The binder covers a largely helical patch on its target, a four helix bundle protein from Eubacteriales. Nonpolar and aromatic side chains fill the middle of this surface, with polar and positively charged ones around the rim. All structures and binding outcomes described here are computed, not measured.

Target sequence: MEYVQDVNDDMLVLESREDYLDNVKHYMNLKVWQKSHQLAINMYKLTNKFPPDERYGMTNQIRRAVASIPTNIAEGHGRNSFGDFKRFISISIGSANEVEYLLLLSKDLGYINQESYEMLSKDLLIVLKMLQALKRAIEAKCNQNRL

Starting binder: SKEDFDAVVQLMDVLAEPPPGSEEVKEAFKEFKKEHPELVDFVIEMLESLKEEADDPEAIQELIEIMKSN

Modelled complex:
Amino acid sequence: MEYVQDVNDDMLVLESREDYLDNVKHYMNLKVWQKSHQLAINMYKLTNKFPPDERYGMTNQIRRAVASIPTNIAEGHGRNSFGDFKRFISISIGSANEVEYLLLLSKDLGYINQESYEMLSKDLLIVLKMLQALKRAIEAKCNQNRL
Amino acid sequence: SKEDFDAVVQLMDVLAEPPPGSEEVKEAFKEFKKEHPELVDFVIEMLESLKEEADDPEAIQELIEIMKSN
Repeated sequence: MEYVQDVNDDMLVLESREDYLDNVKHYMNLKVWQKSHQLAINMYKLTNKFPPDERYGMTNQIRRAVASIPTNIAEGHGRNSFGDFKRFISISIGSANEVEYLLLLSKDLGYINQESYEMLSKDLLIVLKMLQALKRAIEAKCNQNRL
Repeated sequence: SKEDFDAVVQLMDVLAEPPPGSEEVKEAFKEFKKEHPELVDFVIEMLESLKEEADDPEAIQELIEIMKSN
């Protein structure tokens, strides 16, 4: 049995498909998404140290809230509408505020030390400021086109 | 269009990252102007609106001048 591969045609199709996928996944190019995704990863790693009694409590709550940040950025971006994007960015802001509180509570309960709290809070603040700035830019656009 | 939406959102994202007055931001606006000349007036109007409430309105004005230049 002979294996034959048309490299030129296959490469052309692959390049076309890769270009298409890159265009569809534009939310991954957003720095705010990238930073919120990394924040979610770091929060999942941090919460592995939480007491087992919190598995379905604090651990689940903070993981759900932090993952919601990049999830809603991605969903809002996929709507291709500034009005919809603003709405989903507002949800991400709400989730970031929830993470801020749960992170403070986790420190005050002794689940994380002061150093970890300060590191994650700094990263969260950067994400929150970027979300708020993005929302303001969208609002500037929407106000111009209020009809 | 979807491409117009994506391009503008990416520009808003670059503008949202601190510090907003960097050379990186200026280069992103120059590249956007080159790639999307039909959207230049729209971006200028957005920047004028943002400038009214900006912490650093001179940085925003500089981006407006980049968009207007030829």

At the start, binder helix 1 runs from the target's H77, F82 and F85 past L30 and K31 to M130. Helix 2 reaches the target's K31, and helix 3 lies along target residues R136 to Q144. Every change is made in the binder, and each variant is compared with its parent, the best design so far.

## Variant 1

Given E24L+E45K+L50P, the model expects diminished binding. Binder position 24 loses its salt bridge to the target's K31, position 45 its backbone hydrogen bond with Q144, and position 50 its contact with R136, A137 and A140. Proline may also distort helix 3. The starting design remains the parent.

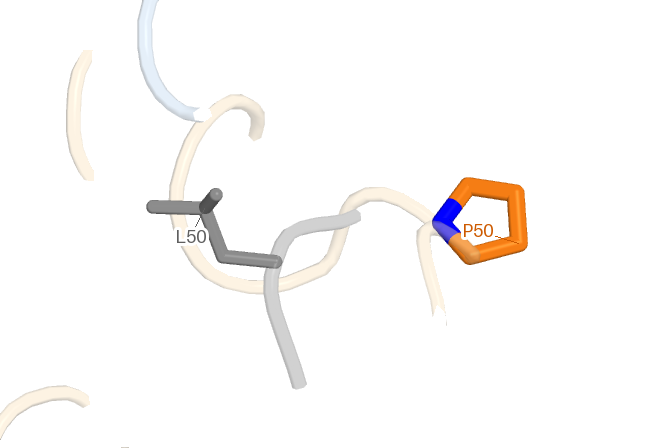
L50P, with the old binder laid onto the new pose and no target residue near enough to draw; close-ups show old side chains in gray, new ones in orange and target residues in blue. Throughout, dashed lines are the polar contacts of just the one model drawn; only those that persist from model to model count as bonds in the text.

## Variant 2

F5H+D13V+E45H likely makes a much looser binder, which the model cannot place reliably. The parent's F5 nestles among the target's H77, F82 and F85, while its D13 hydrogen-bonds to the backbone of K31 and V32. Histidine is more polar than phenylalanine, and valine's side chain cannot hydrogen-bond, so both sites may suffer.

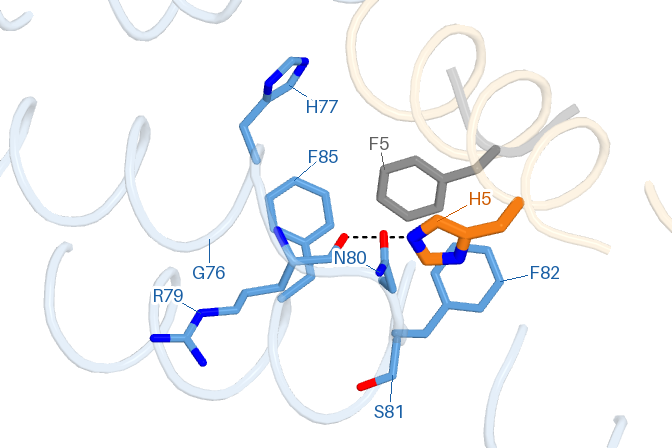
F5H beside target residues H77, N80, S81, F82 and F85.

## Variant 3

Per the model, V14T+F42E+M46F probably boosts affinity. In helix 3, E42 pairs its negative charge with the target's K141 and gains a backbone hydrogen bond with Q144. F46 rests against the target's A137, A140 and K141, where methionine made only glancing contact. Position 14 stays off the interface. Either helix 3 change could explain the gain, and all three are carried forward.

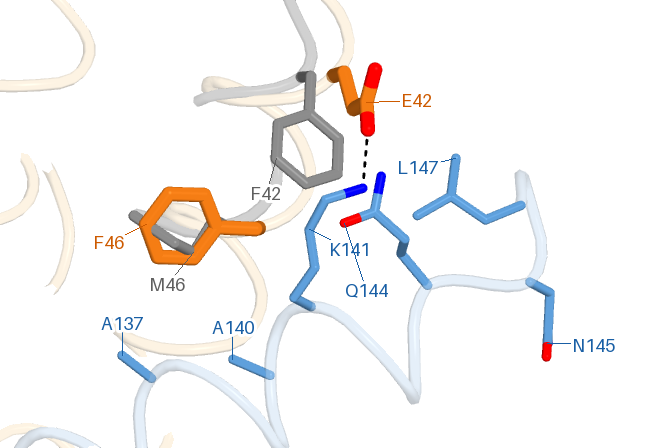
M46F and F42E near target residues A137, A140, K141 and Q144.

## Variant 4

The computed outcome of E17A+E45S+S49T is positive for binding. T49, with its extra methyl group, reaches the target's N143 as well as A140. S45 touches the target's Q144 without the earlier hydrogen bond, and position 17 shifts from M130 to K31. The binder's A16 settles against the target's A133 and L134, and P18 against M130, suggesting a closer fit. This becomes the parent.

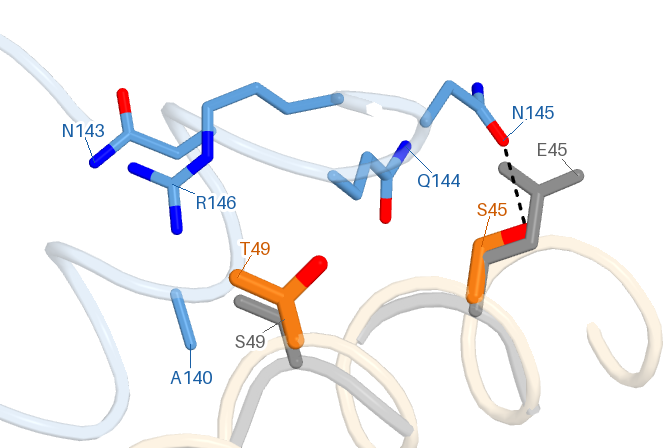
S49T and E45S near target residues A140, N143 and Q144.

## Variant 5

D6G+D13M+P18G pushes predicted binding downward. The glycines give up contact with the target's H26, H77 and M130, and glycine at position 6 may loosen helix 1. M13 touches the target's L30, K31, V32 and M130 but lacks aspartate's hydrogen bonds to the backbone, which nonpolar contact may not make up for.

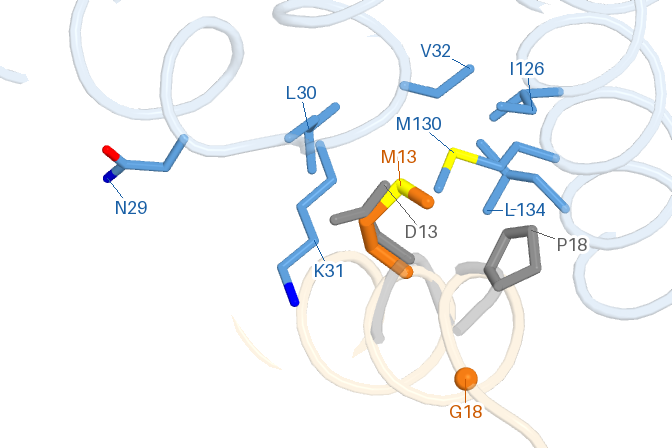
D13M and P18G with target residues L30, K31, V32 and M130.

## Variant 6

With Q10L+A17D+T49M, the binder is predicted to hold the target about as tightly as the parent does. M49 extends to the target's Q144, and D17 moves from K31 to M130. However, L10 cannot keep glutamine's hydrogen bond to the target's N29 backbone, and binder residues A16 and P18 lose contacts. Gains and losses may cancel, and the parent stays.

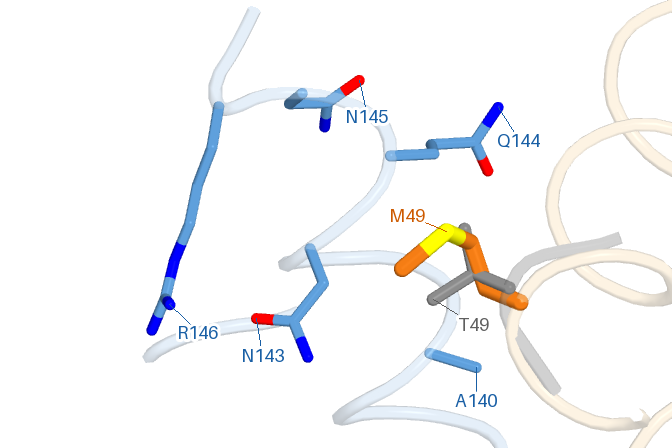
T49M beside target residues A140, N143 and Q144.

## Variant 7

Given Q10L+D13S+L50E, expected binding is greatly diminished, and no dependable pose emerges. Serine may be too short to reproduce the hydrogen bonds from the binder's D13 to the target's K31 and V32 backbone. Glutamate brings charge to where leucine covered the target's R136 and A140. Q10L also appeared in the neutral variant 6, so suspicion falls more on the other two.

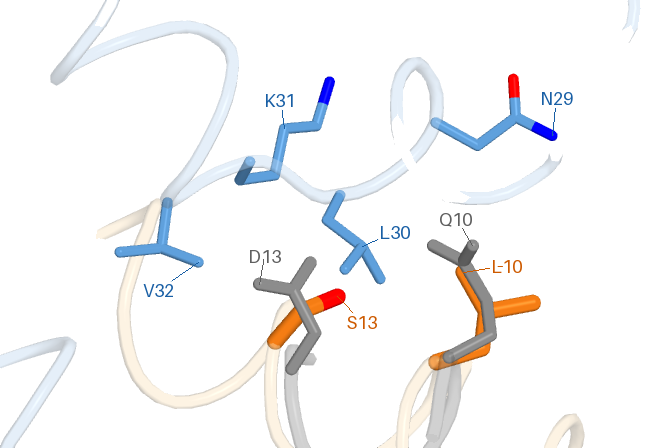
D13S and Q10L near target residues N29, L30, K31 and V32.

## Variant 8

A16S+E42I+T49A likely makes a far looser binder. Polar S16 leaves the target's nonpolar A133 and L134 for M130. I42 touches the target's F82 but cannot form the salt bridge to K141, and A49 only grazes A140. The binder's F46 and L50 find new contacts, apparently too little compensation.

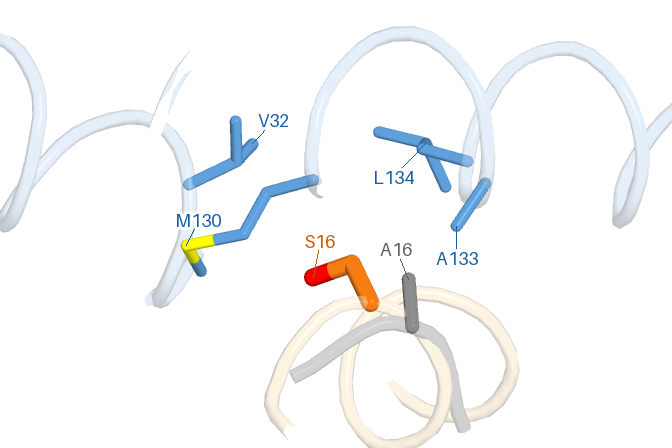
A16S among target residues V32, M130, A133 and L134.

## Variant 9

Per the model, P18L+S45E probably raises affinity. L18, in a binder loop, drops proline's contact with the target's M130. Position 45 returns to glutamate and still touches the target's Q144. These contacts do not explain the gain, though a freer loop or an extra negative charge near a basic surface might. Both changes pass into the parent.

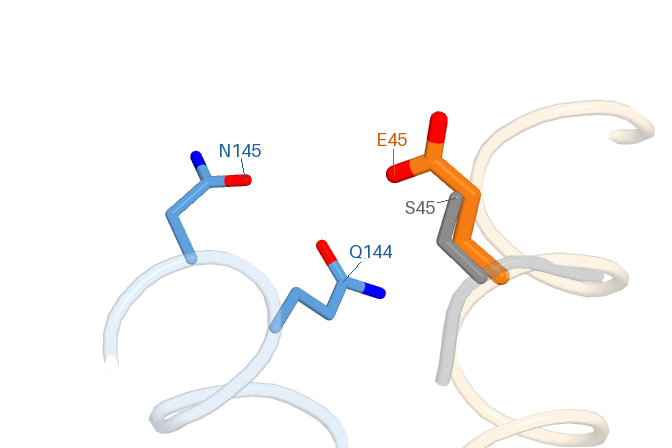
S45E beside target residues Q144 and N145.

## Variant 10

For D6E+Q10L+M12W, the computed outcome is negative for binding. The parent's M12 fits among the target's F82, A137, I138 and K141, whereas tryptophan keeps only A137, perhaps being too bulky to enter. The longer E6 exchanges a hydrogen bond to the target's H77 for contact with H26. Position 10 remains marginal.

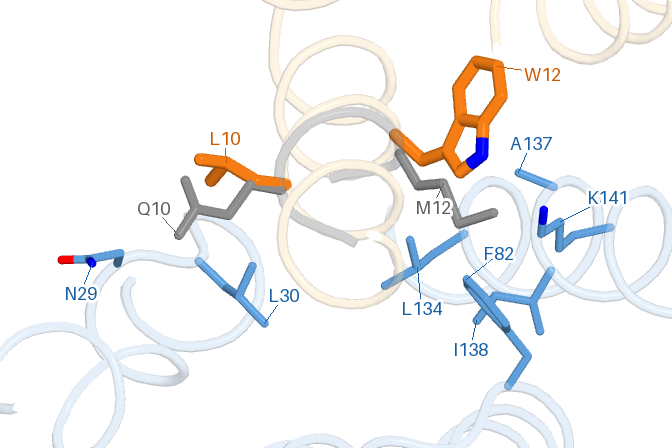
M12W and Q10L with target residues N29, L30, F82, A137, I138 and K141.

## Variant 11

F5N+V9K+E42D sends predicted binding sharply downward, leaving the binder's placement uncertain. The parent's F5 and V9 together cover the target's F82 and F85, and a polar amide and a charged amine are probably poor partners for those rings. D42 keeps its charge but may be too short to pair well with the target's K141.

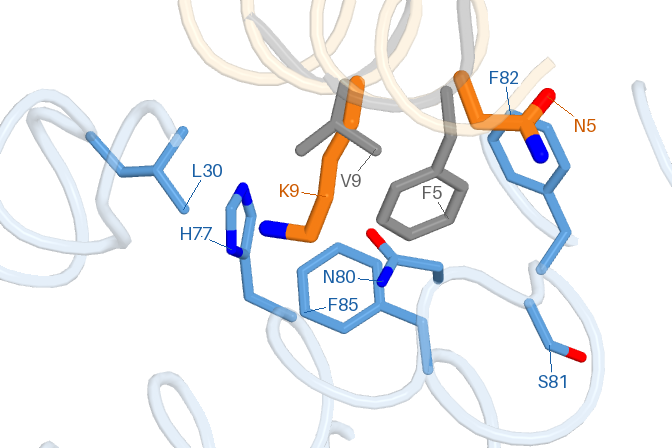
F5N and V9K, laid onto the earlier design's pose, near target residues L30, H77, F82 and F85.

## Variant 12

With K2E+F5Y+A17F, the binder is predicted to bind more loosely. E2 gains a hydrogen bond to the target's N80, and F17 spreads over K31, K35 and M130. Y5 hydrogen-bonds to the target's H77 backbone but loses F85, so its hydroxyl may draw the ring away from a better nonpolar fit.

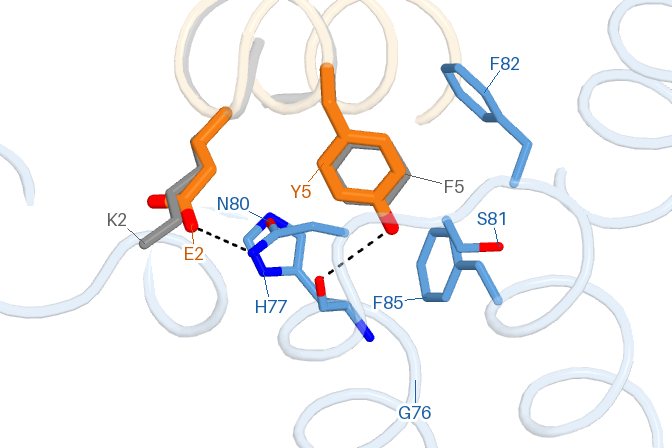
F5Y and K2E near target residues H77, N80, F82 and F85.

## Variant 13

Given K2E+D6K+M12L, the model expects weaker binding. E2 again hydrogen-bonds to the target's N80, while K6 touches H77 without aspartate's hydrogen bond. L12 keeps the target's A137 and I138 but misses F82 and K141, suggesting that branched leucine lacks methionine's reach.

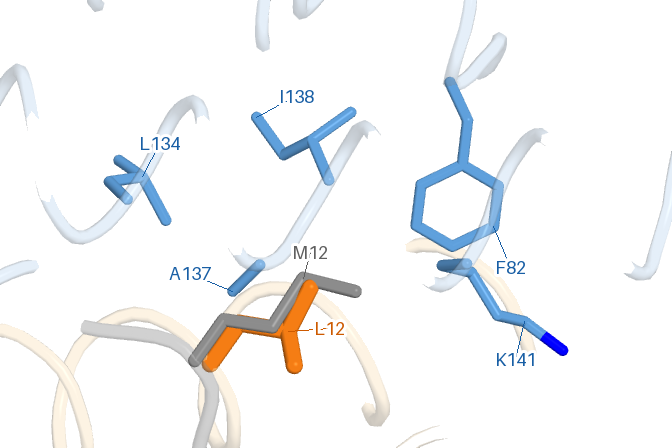
M12L among target residues F82, L134, A137, I138 and K141.

## Variant 14

K2L+F5W+V8Y likely makes a looser binder. L2 and W5 keep their predecessors' partners, and Y8 reaches the target's K141 and A137, hydrogen-bonding to the latter's backbone. Meanwhile the binder's M12 loses the target's F82, I138 and K141. The larger rings may crowd it out of its site.

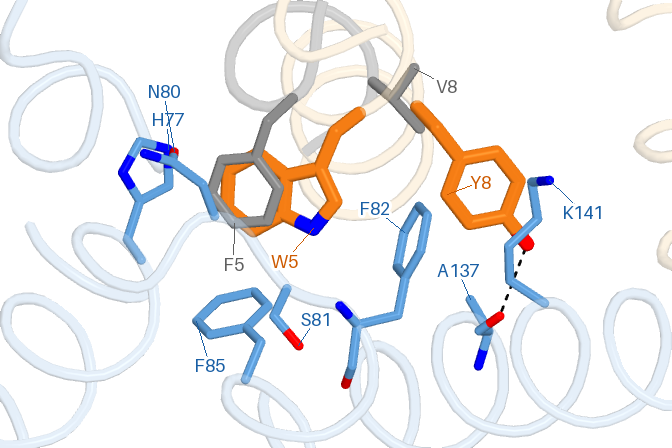
F5W and V8Y with target residues H77, F82, F85, A137 and K141.

## Variant 15

Per the model, F5I+E24K+E42Y probably lowers affinity greatly, and the pose is unreliable. Isoleucine lacks the flat ring that the binder's F5 sets among the target's aromatics. Y42 has no charge to pair with the target's K141, and K24 puts a like charge near K31. Any of these could contribute.

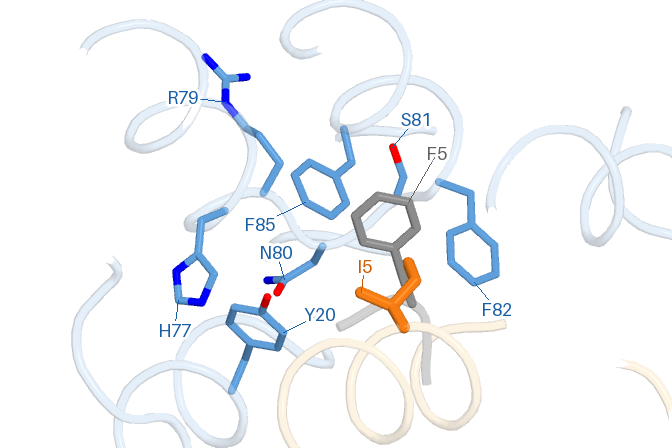
F5I near target residues H77, N80, F82 and F85.

## Variant 16

The computed result of F5Y+V8A is negative for binding. As in variant 12, Y5 hydrogen-bonds to the target's H77 backbone and loses F85, and here the binder's D6 also loses its bond to H77. A8 still touches the target's F82, with a smaller side chain. The repeated pattern points toward tyrosine without isolating it.

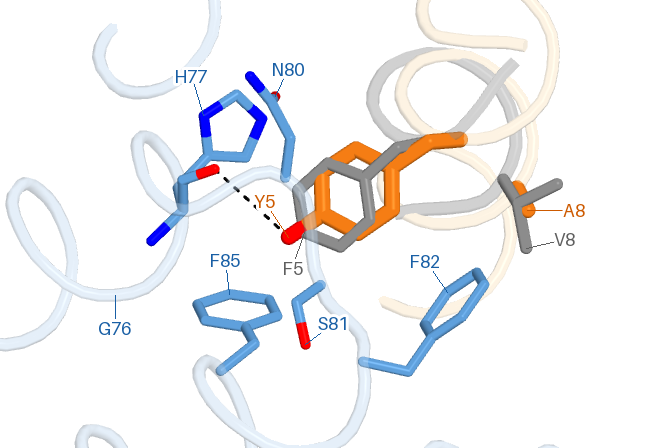
F5Y and V8A beside target residues H77, N80, F82 and F85.

## Variant 17

M12V+D13V+E45Y drives predicted binding steeply downward, with no trustworthy pose. Valine is probably too short to span the target's F82 and I138 from position 12, and at position 13 it cannot hydrogen-bond to the K31 and V32 backbone. The effect of tyrosine near the target's Q144 cannot be separated from these.

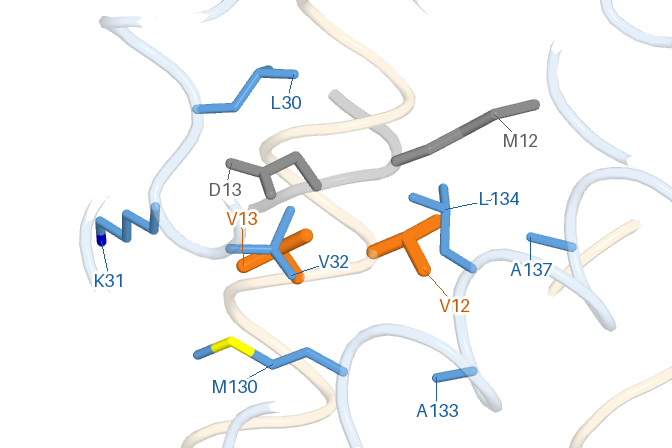
M12V and D13V near target residues L30, K31, V32, L134 and A137.

## Variant 18

With V9Y+E24Y+T49L, the binder is predicted to bind far more loosely, and the model cannot settle on a placement. The parent's V9 sits between the target's L30, F82 and F85, where tyrosine may not fit. Position 24 made little contact, and position 49 accepted methionine in variant 6, making V9Y the likeliest cause.

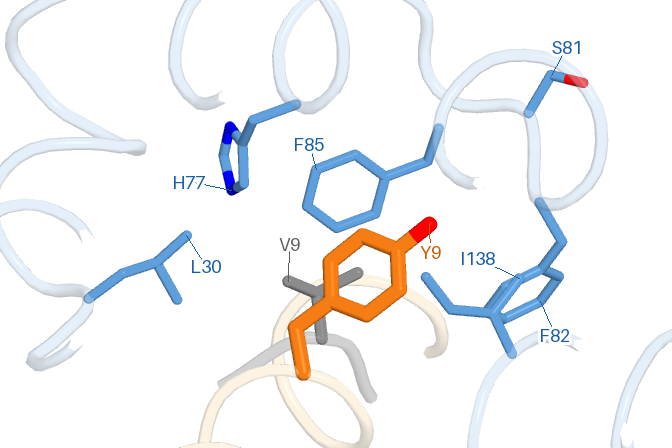
V9Y among target residues L30, H77, F82 and F85.

## Variant 19

Given M12F+A16L, the model expects greatly diminished binding. F12 loses methionine's partners and merely brushes the target's L134. L16 touches the same target residues as alanine did, M130, A133 and L134, but its bulk may hold the helices apart. The binder's L50 also loses the target's R136 and A140.

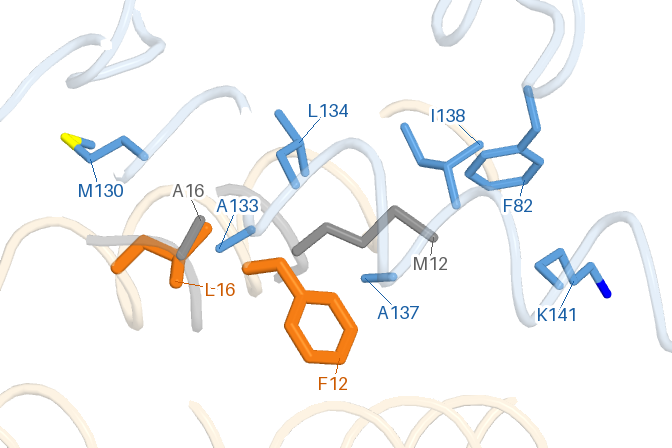
A16L and M12F near target residues F82, M130, A133, L134 and I138.

## The final design

The best design overall is variant 9, which carries V14T+E17A+P18L+F42E+M46F+S49T relative to the start. It is predicted to bind far better than the starting binder, with a confidently modelled interface.

Final binder: SKEDFDAVVQLMDTLAALPPGSEEVKEAFKEFKKEHPELVDEVIEFLETLKEEADDPEAIQELIEIMKSN

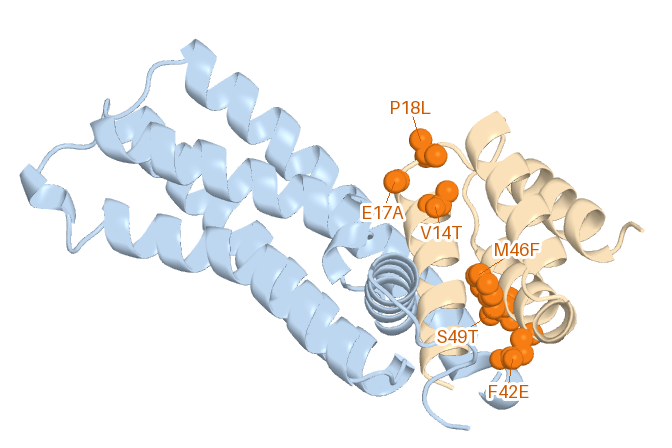
The whole final complex, with the target in pale blue, the binder in pale orange and side chains that differ from the start as orange spheres.

## What this target wants

Because changes came in groups, preferences at single positions are inferences. In binder helix 1, the predictions favor a closely fitted nonpolar face: phenylalanine at 5 and valine at 8 and 9 around the target's F82 and F85, flexible methionine at 12 reaching I138, and small alanine at 16 against A133 and L134. Beside these, they favor aspartates at 6 and 13, hydrogen-bonded to the target's H77 and to its K31 and V32 backbone.

In helix 3, they favor glutamate at 42 opposite the target's K141, with phenylalanine at 46 and leucine at 50 around A140. Binder positions 17, 45 and 49 appear more tolerant.

The predictions argue against extra bulk or polarity in the nonpolar face, shortening M12, replacing the acidic side chains at 6, 13 and 42, and putting proline or charge at 50. A new hydrogen bond or a larger side chain appears to be a poor trade when it displaces packing that already fits.